Our target today is a bacterial transposase.

Target sequence: MTEARQKLDIPFNSDTEIMEMVEQFEQCRWPYERWTHRAHLGVAATYLQRFPFDLALQRVRHHIQQYNQKCGDPNGYHETVTILFMCKARSYLQGQTPGTPLTAAVDSLTQECNKQWLLRYYTAERLWSSEAKHSWLEPDLQMLDF

Starting antibody, heavy and light variable domains: VH: QVQLQESGPGLVAPSQSLSITCTVSGFSLTSSGVNWVRQPPGKGLEWLGMIDIIGGADYNSALKSRLSISKDNSKSQVFLKMNSLHTDDTARYYCARLTDEGFDYWGQGTTVTVSS VL: DIVLTQSPASLSASVGETVTITCRASGNVYEVLAWYQQKQGKSPQLLVYYASNLADGVPSRFSGSGSGTQYSLKINSLQPDDFGSYYCQHYTYQTTFGGGTKLEIK

Predicted starting complex, target first:
């Protein structure tokens, strides 16, 4: 058993750098120590620019699970959290001025989409349930306002 | 086996509202979204709108003010409502499933005629 | 909103010929583009997705290609069953269809 590895949260410097990360992630070549919350949001935001929500989610789900099997934590995928972050990311991208760099959205989402933000919408009991991990559960505290 | 089936009123008067139900089987509305498409007689396909797995709806911008799409996941039903009908709204109305393969399954369609 | 311009609007051809239908997008659709066949009185049927992948059960004489804003559907060695209408469709952010191409027997 390996010890937990320290992850390196390094901001992306350009949209090109985000695209390179997404490509390497899809090939299961992105380093695990850089597979951060920021990187997850970078992948989600990239897919949401190109695909409708359902297709973007299907790609996120497929590639995160594939990456986790080869490179990461095989049990790391959480369906309800993933969908919630993607809803927020979609809302954020829809509110941006055309031509705004994707890096700006990823930076803002990384700051906002944290554990305390999740718990505005869900009790901990509901959010961390097995059912929420494997399927979409609607919020029990507050309806989504984004 | 994936199936979609539309059920609508057939004949509707101008200025009234249209309601069509799409009943699905062989997949869950929490796993795939549904799109609405219409086709006037002798004309092409026109996308009307969609509802995604989390209940988010989006609409054709030219028709948005008159359209509403909703669903009931437990009944496996998607609902299309269109207000303020014109004779130009006469068409065959389809629902279709969206996957990463595009619109892979379509209903048979239901014809709606808007006439006095 | 991305507009898809399909050409030609109609096409006459003989069995055994090869035809090509084009679809031009007003903006990049990132190869998230499908082709559908529709026989008179029937629902559309998926032929091609992601610009170049054949849907299950579609004969290999059909092929799709393209990238960016330019896409094509090619039908080699036309069969009697291939006559009907063809539509391109992008399914990126907001979906639209091309105007259609009617393929008729000469």
């Amino acid at each position: 058993m390996t010890e937990a590895r320290q992850k390196l949260d390094i901001p992306f410097n350009s949209d090109t750098e985000i695209m390179e990360m997404v490509e390497q992630f899809e090939q299961c070549r992105w380093p695990y120590e850089r597979w951060t919350h920021r990187a997850h949001l970078g992948v989600a935001a990239t897919y949401l620019q190109r695909f409708p929500f359902d297709l973007a989610l299907q790609r996120v789900r497929h590639h995160i699970q594939q990456y986790n099997q080869k490179c990461g934590d095989p049990n790391g995928y959480h369906e309800t959290v993933t969908i919630l972050f993607m809803c927020k990311a979609r809302s954020y991208l829809q509110g941006q001025t055309p031509g705004t760099p994707l890096t700006a959205a990823v930076d803002s989402l990384t700051q906002e989409c944290n554990k305390q933000w999740l718990l505005r919408y869900y009790t901990a009991e509901r959010l961390w349930s097995s059912e929420a991990k494997h399927s979409w559960l609607e919020p029990d505290l507050q309806m989504l306002d984004f | 086996q994936v199936q979609l089936q539309e059920s609508g009123p057939g004949l509707v008067a101008p200025s009234q509202s249209l309601s069509i139900t799409c009943t699905v089987s062989g997949f869950s509305l929490t796993s795939s979204g549904v799109n609405w498409v219409r086709q006037p007689p002798g004309k092409g396909l026109e996308w009307l709108g969609m509802i995604d797995i989390i209940g988010g709806a989006d609409y054709n911008s030219a028709l948005k003010s008159r359209l509403s799409i909703s669903k009931d996941n437990s009944k496996s039903q998607v609902f299309l409502k269109m207000n303020s009908l014109h004779t130009d709204d006469t068409a065959r109305y389809y629902c279709a499933r969206l996957t990463d393969e595009g619109f892979d399954y379509w209903g048979q369609g239901t014809t709606v005629t808007v006439s006095s | 909103d991305i507009v898809l311009t399909q050409s030609p609007a109609s096409l006459s051809a003989s069995v055994g010929e090869t035809v090509t239908i084009t679809c031009r997008a007003s903006g990049n659709v990132y190869e998230v583009l499908a082709w559908y066949q529709q026989k008179q009185g029937k629902s559309p049927q998926l032929l091609v997705y992601y610009a170049s992948n054949l849907a299950d059960g579609v004969p290999s004489r059909f092929s799709g290609s393209g990238s960016g804003t330019q896409y094509s559907l090619k039908i080699n060695s036309l069969q009697p069953d291939d006559f009907g209408s063809y539509y391109c469709q992008h399914y990126t952010y907001q979906t639209t269809f091309g105007g259609g191409t009617k393929l008729e027997i000469k």

Everything I say about structure or about binding strength comes out of a structure prediction model; none of it has been measured in a laboratory.

Round one takes the starting design as the running best and introduces the heavy-chain mutation I53N. Residues are counted straight along each chain, so this is simply the fifty-third residue of the heavy chain, in its second CDR loop. Ile53 packs against Asp54 of the target, and its backbone also hydrogen-bonds to that same Asp54. Engagement of the target by the I53N variant is predicted to wane, and by a large margin. The model doesn't settle on a reliable placement, so there are no new contacts to read. A likely reason is that asparagine swaps a greasy side chain for a polar one that fills the space less well. The starting design remains the running best.

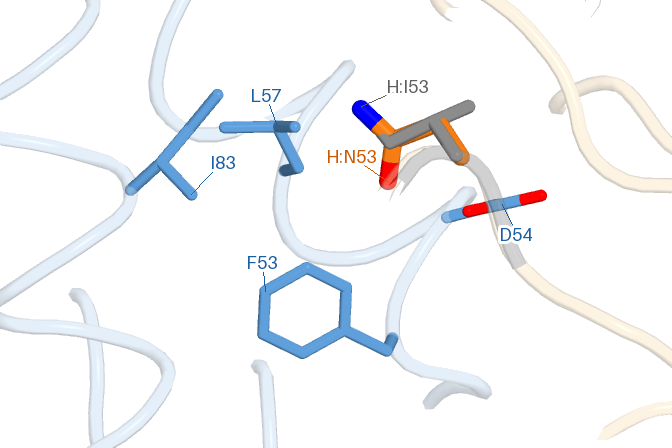
Close-up of heavy I53N, with the old side chain in gray, the new one in orange and target residues Phe53, Asp54, Leu57 and Ile83 in blue. These views use one predicted model apiece and draw its polar contacts as dashes; the description keeps to bonds found in a majority of the models.

Round two stays at that position with heavy I53K, again made in the starting design. The residue being replaced is the same isoleucine, resting on the target's Asp54 and hydrogen-bonded to it through its backbone. On paper, a positive lysine near a negative aspartate sounds attractive. The grip of the I53K variant on the target, however, loosens greatly in the prediction. Once more the complex has no trustworthy arrangement, so we can't see where the lysine goes. Perhaps the long, charged chain simply costs more here than its attraction to Asp54 returns. The running best is unchanged.

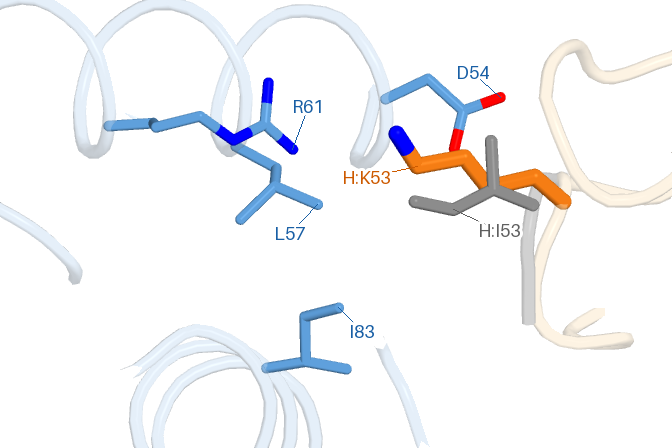
Close-up of heavy I53K, with target residues Asp54, Leu57, Arg61 and Ile83.

Round three moves to the light chain, to the third CDR loop, with T92W. Thr92 is a small residue that only grazes Arg50 and Pro52 of the target. Tryptophan is the largest side chain available, and an aromatic one. The binder bearing T92W is predicted to stick to the target far worse than the running best. No dependable pose emerges, so the tryptophan's own contacts remain unknown. Size is the plain suspect: there may not be room for so much side chain at this spot. We carry on with the starting design.

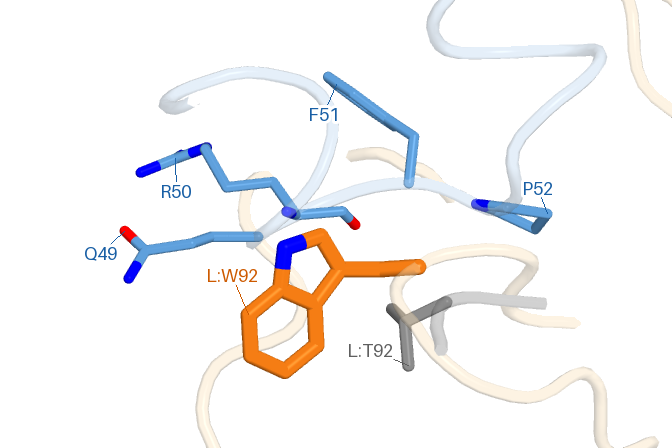
Close-up of light T92W, with target residues Gln49, Arg50, Phe51 and Pro52.

In round four we go to the third CDR loop of the heavy chain, and the mutation is L98P. Leu98 nestles against Pro52 and Leu55 of the target, a small greasy patch. What the L98P variant does to binding, relative to the running best, is reduce it severely, according to the prediction. The modelled complex loses its definition, and with it any contact we could assign to the proline. Proline is still nonpolar, but it is smaller and stiffens the backbone, and either change could disturb this loop. The starting design keeps its place.

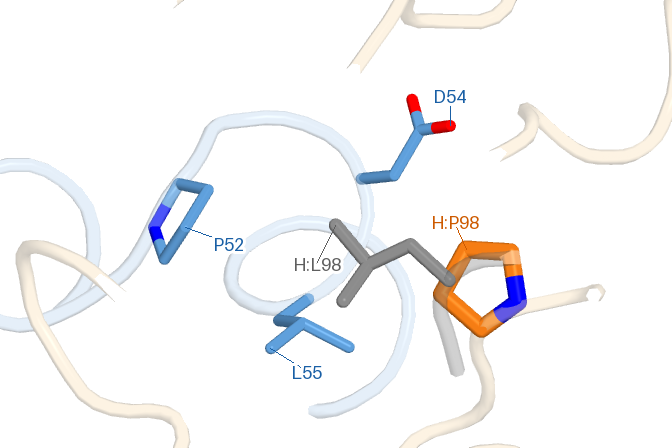
Close-up of heavy L98P, with target residues Pro52, Asp54 and Leu55.

Round five tries the other direction in size at the same place: heavy L98W. The leucine it replaces is the one lying against the target's Pro52 and Leu55. Tryptophan keeps the greasy character and adds a great deal of bulk. What L98W produces, where the target is concerned, is much weaker predicted binding. The model again can't commit to how the partners sit together. Since the new side chain is also hydrophobic, its extra size is the likelier problem. Nothing is carried forward.

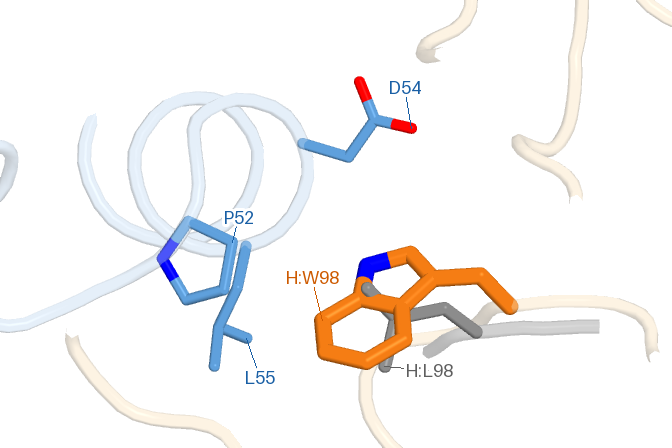
Close-up of heavy L98W, with target residues Pro52, Asp54 and Leu55.

Round six keeps us at heavy position 98, now with L98R. The starting point is the same: Leu98 against Pro52 and Leu55. Arginine is long and positively charged. In the prediction, L98R likely makes the binder, relative to the running best, a far looser binder. There is no well-defined interface left to inspect. A reasonable inference is that a charge is poorly matched to two nonpolar neighbors. The starting design is still what we build on.

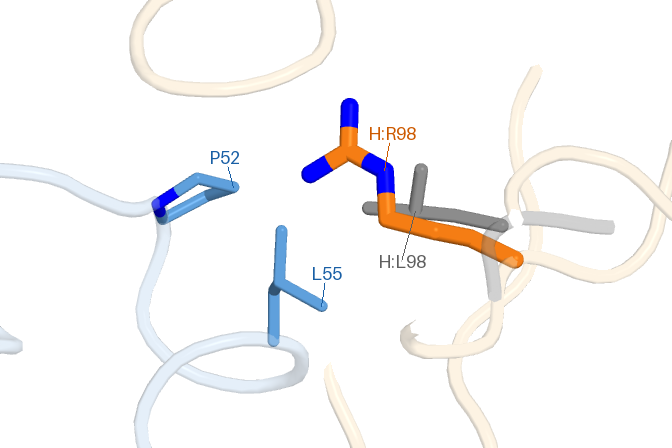
Close-up of heavy L98R, with target residues Pro52 and Leu55.

Round seven returns to the light chain, this time its first CDR loop, with Y30S. Tyr30 lays its aromatic ring against Arg50 of the target, and serine takes that ring away. Engagement of the target by the Y30S variant persists roughly unchanged in the prediction. Ser30 now makes only slight contact with Arg50, while a different light-chain residue, Tyr50, comes to rest on the target's Phe51. That new contact may make up for the lost one, though the contacts alone can't prove it. A tie doesn't displace the running best, so Tyr30 stays.

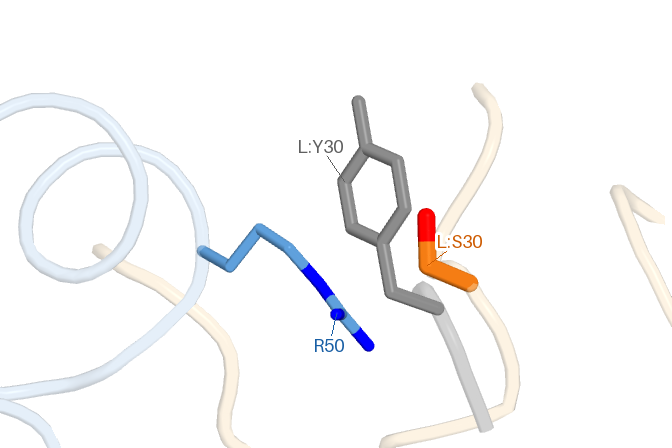
Close-up of light Y30S, with target residue Arg50.

Round eight is a small change in the first CDR loop of the heavy chain: S32T. Ser32 sits at the edge of things, just brushing the target's Asp54. Threonine keeps the hydroxyl and adds one methyl group. The predicted grip of the S32T variant on the target neither tightens nor loosens to any real degree. Thr32 brushes Asp54 much as the serine did, and over on the light chain Tyr93 now packs against Gln94 of the target. So similar a side chain, at so marginal a position, probably has little to change. Ser32 is retained.

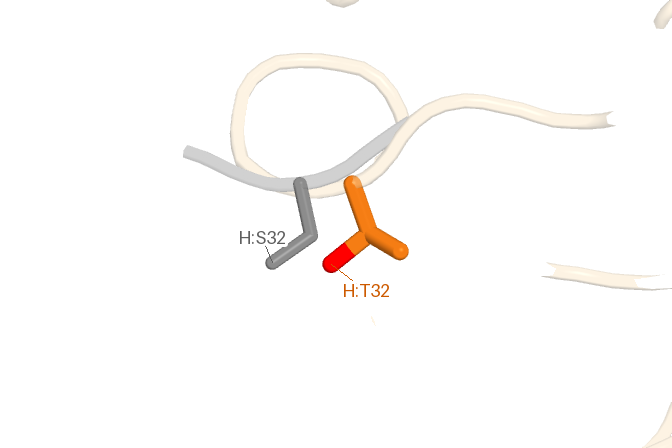
Close-up of heavy S32T, where no target residue is close enough to be drawn.

Round nine goes to the second CDR loop of the light chain, with Y50I. In the running best, Tyr50 makes only a faint contact with Arg59 of the target. Isoleucine is smaller, nonpolar and not aromatic. The binder bearing Y50I is predicted to stick to the target better than the running best. Curiously, Ile50 itself holds no steady contact with the target. What appears instead is around it: light-chain Tyr30 and Thr92 both now pack on the target's Phe51. Trimming the tyrosine may let those neighbors settle closer, but that is an inference. Y50I is carried forward, and the design containing it becomes the running best.

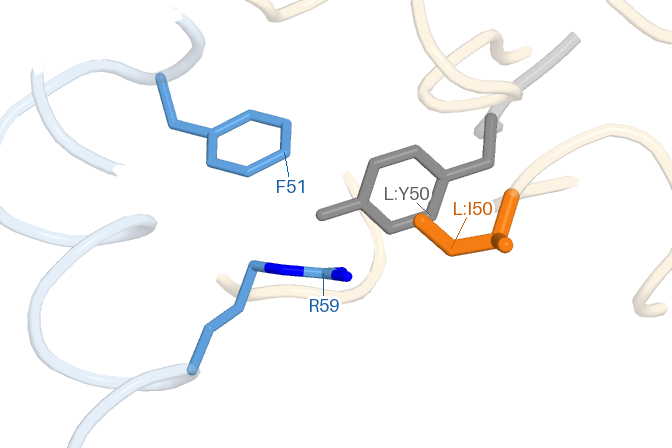
Close-up of light Y50I, with target residues Phe51 and Arg59.

Round ten, built on that new running best, is heavy D52F, in the second CDR loop. Asp52 does several things at once: it forms a salt bridge with the target's Arg90, it packs on Phe53, and it sits near the target's Asp54, a like charge that should be mildly unfavorable. Phenylalanine removes the charge and brings in an aromatic ring. What the D52F variant does to binding, relative to the running best, is reduce it drastically in the prediction. No credible pose is left to compare. Losing the salt bridge to Arg90 is the simplest explanation, and any relief from the neighboring Asp54 evidently doesn't compensate. Asp52 stays.

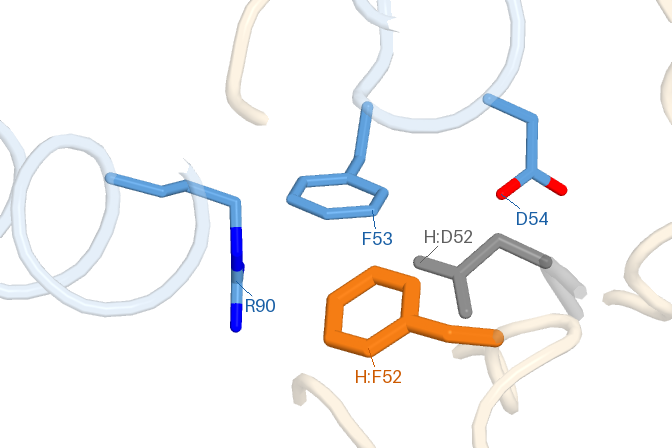
Close-up of heavy D52F, with target residues Phe53, Asp54 and Arg90.

Round eleven comes back to heavy position 53, with I53P. Ile53 is still packing on the target's Asp54 and hydrogen-bonding to it through its backbone. Proline is nonpolar too, but it constrains the backbone. What I53P produces, where the target is concerned, is far weaker predicted binding. The model finds no firm placement for the complex. Here the likely culprit is the altered backbone, at a position where the backbone itself takes part in binding. The Y50I design remains the running best.

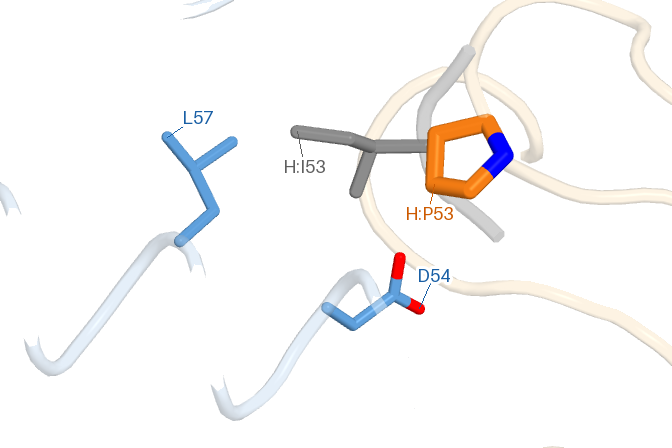
Close-up of heavy I53P, with target residues Asp54 and Leu57.

Round twelve is at position 53 as well: heavy I53Y. The isoleucine and its two links to Asp54 are as before. Tyrosine offers a bulky ring and a hydroxyl. By prediction, I53Y likely makes the binder, relative to the running best, a far looser binder. Again the partners have no settled arrangement, so any contact made by the tyrosine is beyond us. Its larger size may be more than this site accommodates. We keep Ile53.

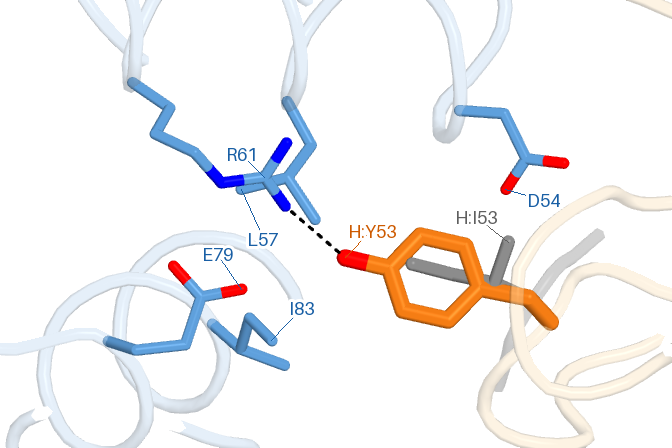
Close-up of heavy I53Y, with target residues Asp54, Leu57, Arg61, Glu79 and Ile83.

Round thirteen revisits light position 92, with T92G. In the running best, Thr92 packs on the target's Phe51. Glycine has no side chain beyond a hydrogen. Engagement of the target by the T92G variant intensifies in the prediction. Gly92 keeps only glancing contact with Arg50, Phe51 and Pro52. Elsewhere there is a trade: heavy-chain Ile54 now packs on Ile83 and Trp136 of the target, while light-chain Tyr30 lets go of Phe51 and Tyr93 gives up a backbone-to-backbone hydrogen bond with Arg50. Less bulk at 92 may allow the binder to resettle. T92G joins Y50I in the running best.

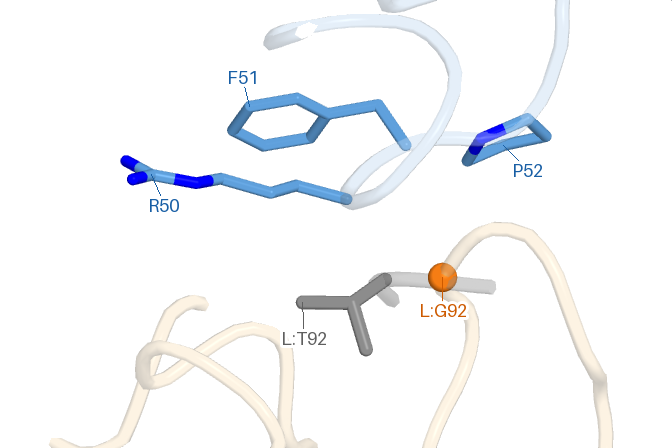
Close-up of light T92G, with target residues Arg50, Phe51 and Pro52.

Round fourteen is heavy D100E, in the third CDR loop. Asp100 lightly touches Leu55 and Gln58 of the target. Glutamate carries the same negative charge on a slightly longer chain. The grip of the D100E variant on the target, as predicted, neither tightens nor loosens appreciably. Glu100 touches the same two residues just as lightly. With charge kept and contact so slight, a near tie is unsurprising. Asp100 stays.

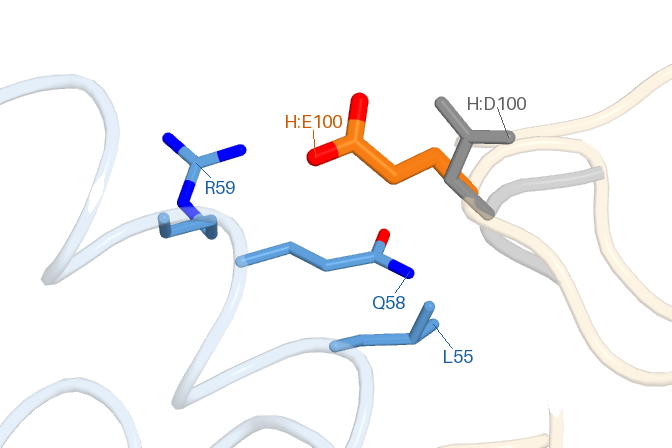
Close-up of heavy D100E, with target residues Leu55, Gln58 and Arg59.

So the overall best is the starting antibody with two light-chain mutations, Y50I and T92G, and its binding is predicted to be far better than that of the start.

Final antibody, heavy and light variable domains: VH: QVQLQESGPGLVAPSQSLSITCTVSGFSLTSSGVNWVRQPPGKGLEWLGMIDIIGGADYNSALKSRLSISKDNSKSQVFLKMNSLHTDDTARYYCARLTDEGFDYWGQGTTVTVSS VL: DIVLTQSPASLSASVGETVTITCRASGNVYEVLAWYQQKQGKSPQLLVYIASNLADGVPSRFSGSGSGTQYSLKINSLQPDDFGSYYCQHYGYQTTFGGGTKLEIK

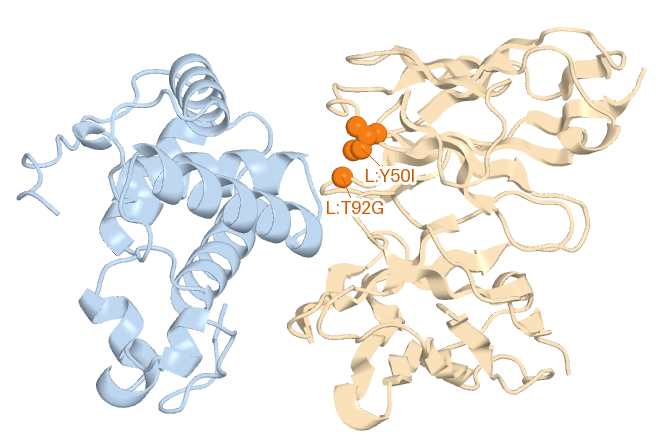
The whole final complex, target in pale blue and binder in pale orange, with the side chains that differ from the start as orange spheres.

What, then, does this target want from a binder, as far as the predictions go? On the heavy chain, they favor a compact greasy residue at 53, beside the target's Asp54: isoleucine holds, while asparagine, lysine, proline and tyrosine all fail. At 98, against Pro52 and Leu55, they favor leucine, and disfavor proline, tryptophan and arginine. At 52 they favor an aspartate facing Arg90, though phenylalanine is the only alternative tried.

On the light chain, they favor little bulk at 92, with glycine ahead of threonine and tryptophan far behind. At 50, isoleucine is preferred to tyrosine, for reasons the contacts only hint at. Serine matches tyrosine at 30, at least in the starting design, and the mild changes at heavy 32 and 100 matter little.

Heavy Gly33 and Ile54, and light Val32, Tyr91 and Tyr93, also touch the target in the final model, but no round tests them, so their importance is only suggested. The advice, then, is to keep the heavy-chain anchors at 52, 53 and 98, and to avoid crowding the light chain at 92.